Client: My target is a DUF1828 domain-containing protein from Vagococcus: MTYAELLLLSDHYDDEKEFLGDGYFRLRQKDGQHYELAYLKADACGTTSVNPQITVEVIDKKVRAVSLLDLFSTPVRNISESEATETLLEQELVALVLKFKAAKDL

The starting minibinder has 77 residues: MKLQVLRHDDEWVVIVEFRDPRTGRTYSFAYLAAEDGSGYRVPEDDEEFSRAAARALRRYRREIERAAREAIRRAAQ

The two are predicted to dock like this:
Amino acid sequence: MTYAELLLLSDHYDDEKEFLGDGYFRLRQKDGQHYELAYLKADACGTTSVNPQITVEVIDKKVRAVSLLDLFSTPVRNISESEATETLLEQELVALVLKFKAAKDL
Amino acid sequence: MKLQVLRHDDEWVVIVEFRDPRTGRTYSFAYLAAEDGSGYRVPEDDEEFSRAAARALRRYRREIERAAREAIRRAAQ
Repeated sequence: MTYAELLLLSDHYDDEKEFLGDGYFRLRQKDGQHYELAYLKADACGTTSVNPQITVEVIDKKVRAVSLLDLFSTPVRNISESEATETLLEQELVALVLKFKAAKDL
Repeated sequence: MKLQVLRHDDEWVVIVEFRDPRTGRTYSFAYLAAEDGSGYRVPEDDEEFSRAAARALRRYRREIERAAREAIRRAAQ
């Protein structure tokens, strides 16, 4: 994910989840360096669960995935960044960004 | 049984990894939890797994909920 892509998505999404197609999309700034991109699905209990939520860190206009939480998948995934998970987190971020872009034809 | 407690979206979430001693099958699921350990979610992306997980949860409900309640209490102190 590039910094330009983060800015683009930030212009089209915000911290209030938005239903598009079959699920909800949310982009939330946690602090000056961290953003959360989330796709959420409704569960049988009438709440929504992240599927997934990826946290990114922005330093010097460089974006990197630092964690993934998926409370809807089987099994549940809670992945922190490490040397072993860096490639997986970036692959998942690419997929999630494409999902955000596709939902609004960006 | 393994438990991981998270603070997510201003709620307590307990990720439970539970091995059913009758079948040896391992389940992983999350509660959006009240402090009393009530609540759970079973993912819907694998219907057969979700039904089996729901059955295991019903069978071992007290044990799982007690453990979740304790974990939340420790995390909330």

How does it sit on the target?

Consultant: It has no reliably predicted placement. All structures and outcomes here come from computation, not measurement. Each mutant is built on the running best, initially this design, and compared with it. Mutations are always in the binder.

Client: Comment on whether Q4E/E44T favours or disfavours binding.

Consultant: It is predicted to favour binding, and becomes the running best. A defined pose appears: E4, on the binder's first strand, hydrogen-bonds to target N78, while loop residue T44 rests against target F72 and hydrogen-bonds to target T74. Either mutation could be responsible.

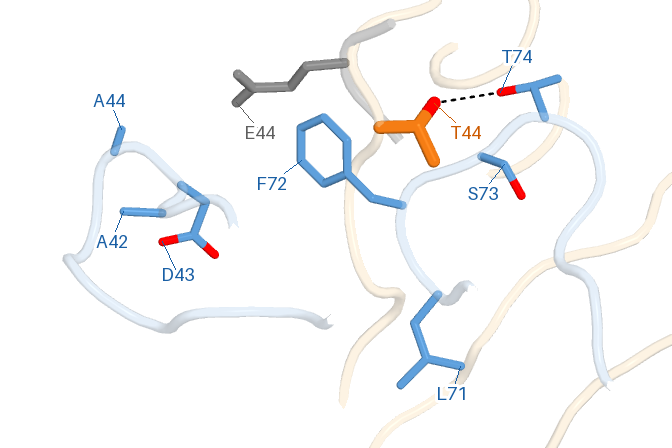
E44T near target F72 and T74, with the old side chain gray, the new one orange and target residues blue. In every panel, a dashed line is a polar contact in that particular model; a bond that most other predictions lack is treated as absent in the text.

Client: Would L6Y/V13I likely compromise the binder's hold?

Consultant: Yes, severely, the predictions say. Binder strand residues L6 and V13 lie against target L69 and L71 respectively, and the mutant has no dependable pose. These hydrophobic contacts may leave little room for larger side chains.

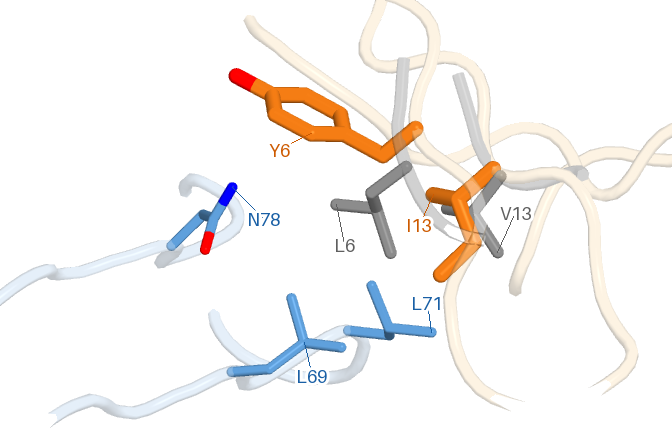
L6Y/V13I beside target L69, L71 and N78.

Client: Is binding impaired by H8M/D9Q?

Consultant: Yes, predicted binding is greatly impaired. Binder H8 meets target L69, and D9, in the adjoining loop, forms salt bridges with target R26 and R28. Glutamine lacks that negative charge, which may be why the placement becomes uncertain.

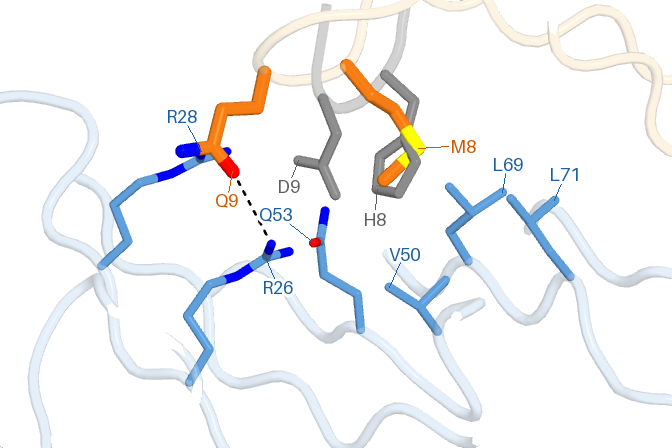
H8M/D9Q near target R26, R28 and L69.

Client: Is binding lower or higher after H8Y/D45Y?

Consultant: Much lower, as modelled, with no settled pose. Binder H8 sits against target L69 and loop residue D45 against target F72; tyrosine may be too bulky at either site.

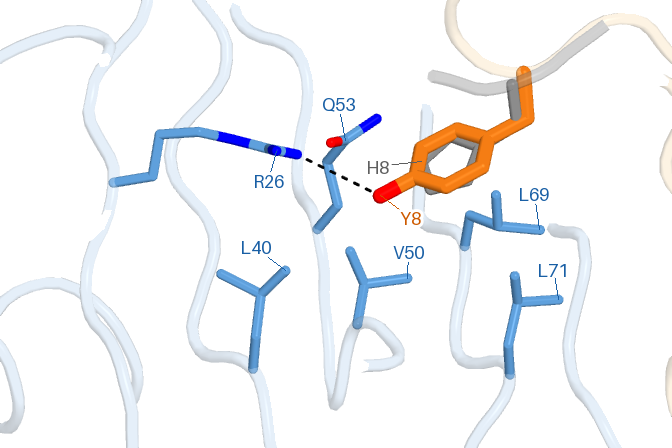
H8Y near target V50, L69 and L71.

Client: Would the V13M/F29Y mutant hurt the binder's grip?

Consultant: Yes, it is expected to weaken it sharply. Binder V13 contacts target L71, while F29, on the third strand, grazes target V76. The mutant cannot be placed reliably; perhaps flexible methionine fits less well than compact valine, though F29Y could also matter.

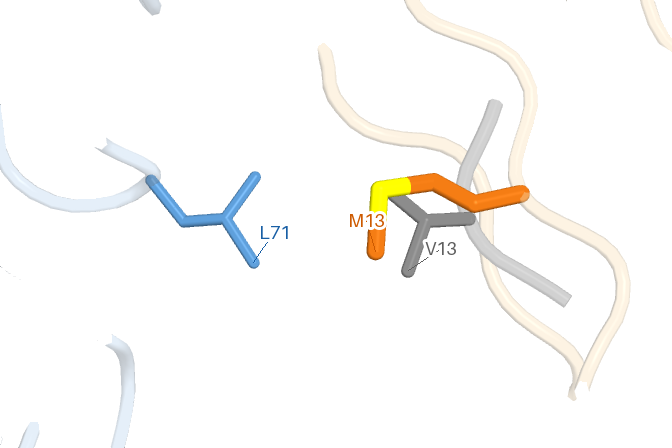
V13M beside target L71.

Client: Does V42F/T44L favour or disfavour binding?

Consultant: It disfavours predicted binding. Binder loop position 42 has no persistent target contact either way. Leucine at 44 loses the hydrogen bond to target T74 and only brushes target F72, suggesting that threonine's small, hydroxyl-bearing side chain fits better.

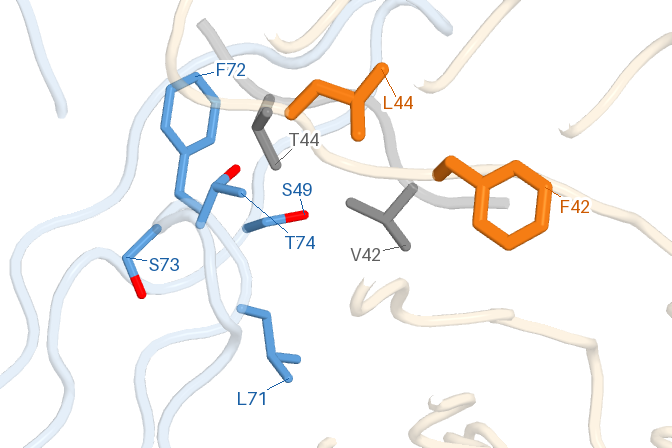
V42F/T44L near target L71, F72 and T74.

Client: Would D9F/V42S compromise the hold?

Consultant: Yes, the computed hold is far weaker, and the pose is unresolved. Binder V42 has no lasting contact to lose, but phenylalanine cannot replace D9's salt bridges to target R26 and R28, the likelier cause.

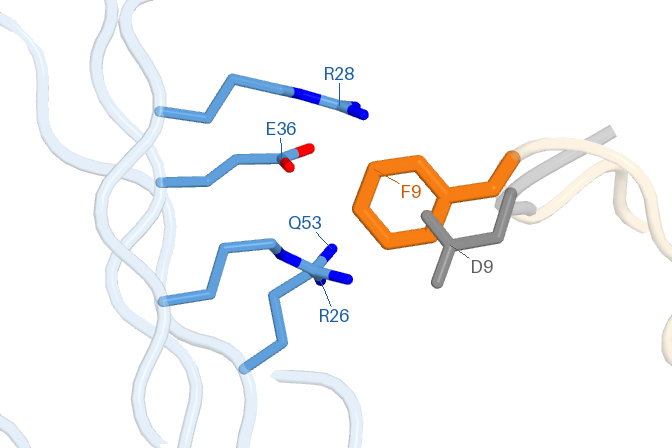
D9F near target R26 and R28.

Client: Is binding impaired by E4R/D9E/D45E?

Consultant: Yes, in the prediction, and no clear pose remains. E4R reverses the charge beside target N78, while the other mutations lengthen the acids facing target R26, R28 and F72. Charge or reach could be responsible.

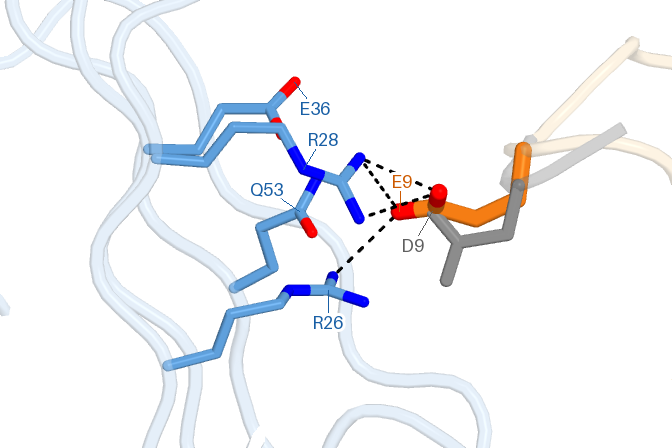
D9E near target R26 and R28.

Client: Is binding lower or higher after A56L/L57M?

Consultant: Higher, as predicted, making this the running best. Neither binder helix position steadily touches the target, before or after. Elsewhere, binder S28 gains a backbone-to-backbone hydrogen bond with target V76, and binder P43 and T44 gain packing against target D43 and T74 respectively. Altered packing within the binder might explain this.

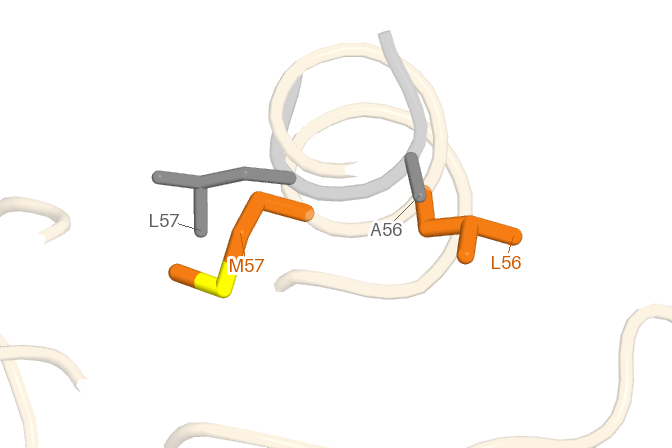
A56L/L57M, with no target residue close enough to draw.

Client: Would V13I/F18Y/T44E hurt the grip?

Consultant: Yes, the modelled grip weakens greatly, leaving no trustworthy pose. Binder F18 has no regular target contact. Isoleucine at 13 may crowd target L71, while glutamate brings charge to where binder T44 meets target F72 and T74.

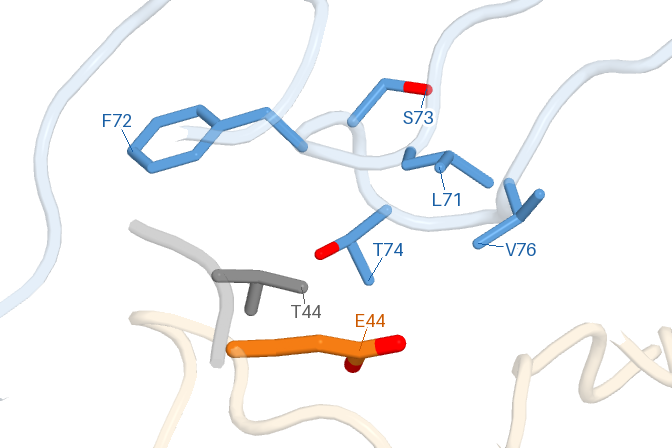
T44E near target F72 and T74.

Client: Comment on whether I15P/T44V favours or disfavours binding.

Consultant: It strongly disfavours computed binding. Binder position 15 loses its packing against target V76 and N78, and V44 only skims target F72. Proline lacks a backbone NH and may distort the second strand. Binder E4 and S28 lose their hydrogen bonds too, and new contacts, including a salt bridge from binder R41 to target D43, apparently cannot compensate.

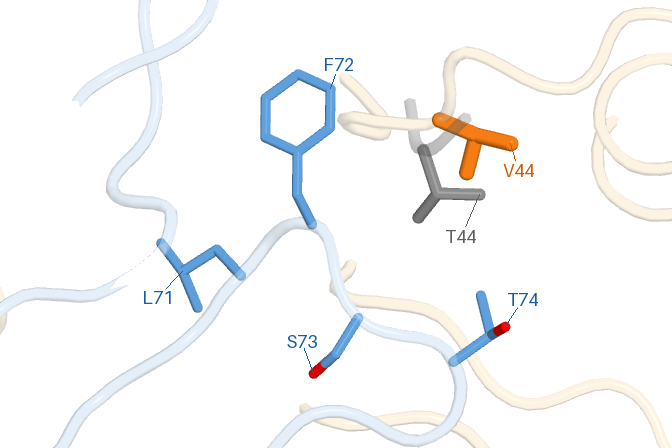
T44V near target F72 and T74.

Client: Would A68V likely compromise the hold?

Consultant: Unlikely; the hold is predicted to tighten, so V68 is carried forward. This helix position has no consistent target contact with either side chain. Binder T44 trades packing for a hydrogen bond to target T74, and binder S28 loses contacts with target P75 and V76. These shifts don't readily explain the gain.

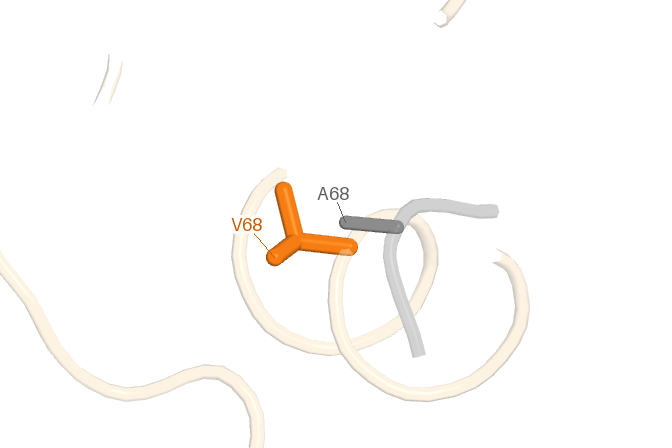
A68V, with no target residue close enough to draw.

Client: Is binding impaired by F49R/R61E?

Consultant: Yes, modelled binding is impaired. In the binder's helix, position 49 lies against target T74 with either side chain, and position 61 makes no steady contact. Binder S28 even regains contact with target P75, so the contacts leave the loss unexplained.

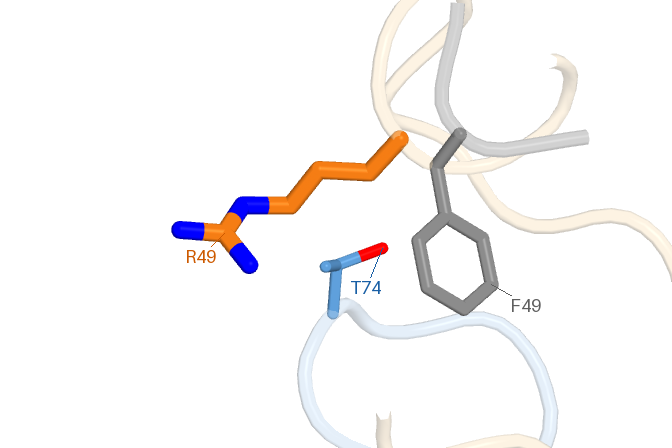
F49R beside target T74.

Client: Is binding lower or higher after A33F/D45S/F49R?

Consultant: Predicted binding is higher, and all three join the running best. Binder R49 adds a hydrogen bond to its packing against target T74. Binder S45 only brushes target F72 and residues 42 to 44, and strand position 33 still has no stable contact.

Binder S28 and A30 engage target V76, and binder L32 meets target L71, while T44 loses its packing and hydrogen bond. Since F49R also appears in a losing mutant, its value may depend on the accompanying mutations.

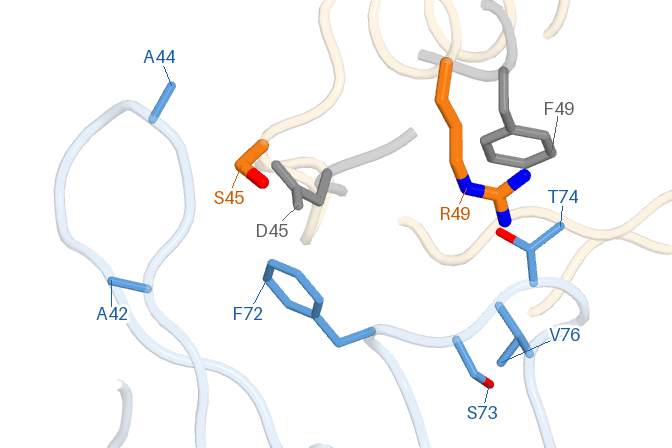
D45S/F49R near target F72, S73 and T74, with the old binder laid onto the new pose.

Client: Would F18Y/L32A hurt the grip?

Consultant: No, it is expected to improve it, giving a new running best. Binder strand position 18 remains without steady contact, and alanine at 32 gives up target L71. Binder H8 gains contact with target V50, and binder P43 with target S49. The smaller side chain may let the binder settle differently, though F18Y could contribute.

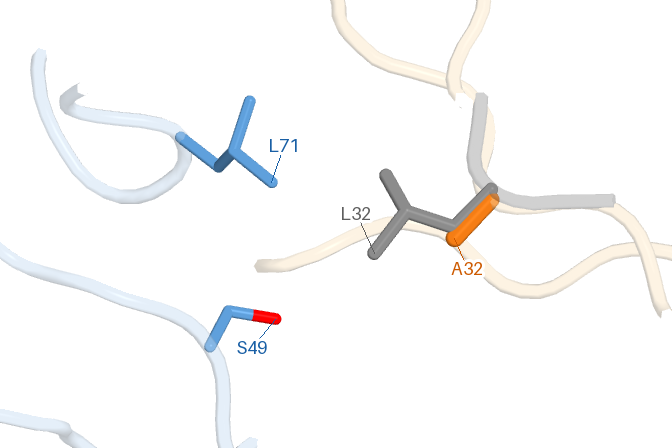
L32A near target S49 and L71.

Client: Does F29L/P43F favour or disfavour binding?

Consultant: It heavily disfavours predicted binding. Binder position 29 still grazes target V76, and position 43 still meets target S49 and L71. However, binder R41 loses its hydrogen bonds to target S49 and the T48 backbone. Proline's rigidity may hold that loop in position.

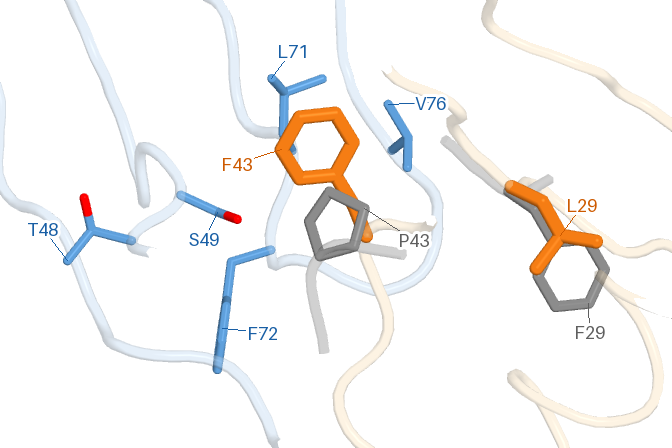
F29L/P43F near target S49, L71 and V76.

Client: Would T44V alone compromise the hold?

Consultant: Yes, it is predicted to loosen it. Binder T44 lightly touches target D43, A44 and F72; valine brushes only D43, and binder P43 loses contact with target S49. As the side chains are similar in size, threonine's hydroxyl probably helps this loop.

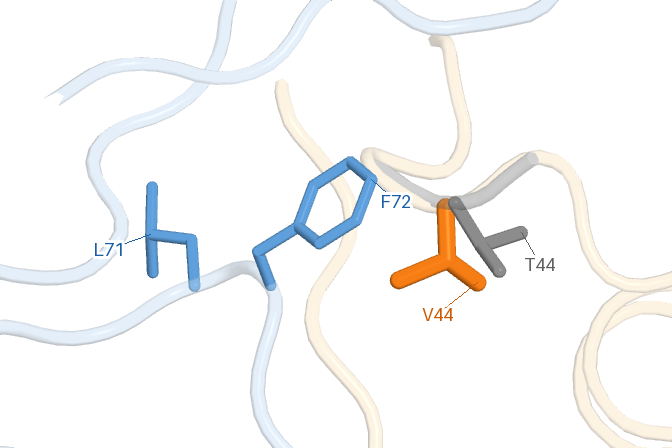
T44V near target L71 and F72.

Client: Which design is best overall?

Consultant: The one carrying Q4E/F18Y/L32A/A33F/E44T/D45S/F49R/A56L/L57M/A68V. It has a confidently modelled interface and far better predicted binding than the start: MKLEVLRHDDEWVVIVEYRDPRTGRTYSFAYAFAEDGSGYRVPTSDEERSRAAARLMRRYRREIERAVREAIRRAAQ

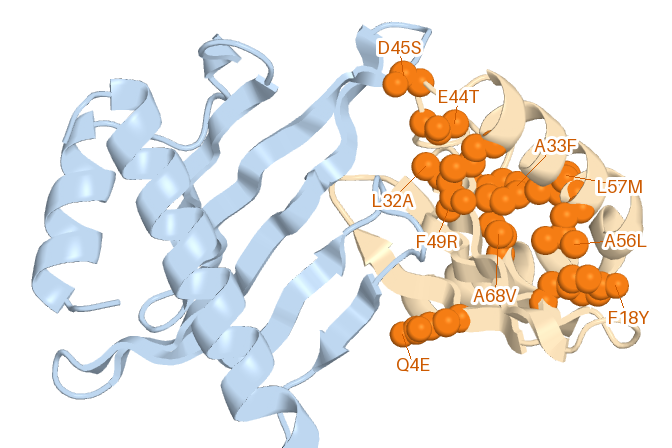
The final complex, target pale blue and binder pale orange, with side chains that differ from the start as orange spheres.

Client: What does this target want from a binder?

Consultant: The predictions favour modestly sized strand side chains over the target's hydrophobic residues: binder L6 and H8 on L69, V13 on L71, and I15 and A30 on V76.

They also favour polar partners around that patch. Binder D9 supplies an acid for target R26 and R28, binder E4 hydrogen-bonds to target N78, and binder S28 to the target's V76 backbone. Binder R41 pairs with target D43 and bonds to T48 and S49, while binder R49 reaches target S73 and T74. Proline and threonine suit binder loop positions 43 and 44, and helix mutations outside the interface can help.

They discourage enlarging binder positions 6, 8 or 13, removing D9's charge, putting proline at 15, and replacing P43 or T44. Of those warnings, only T44V rests on a mutation made alone.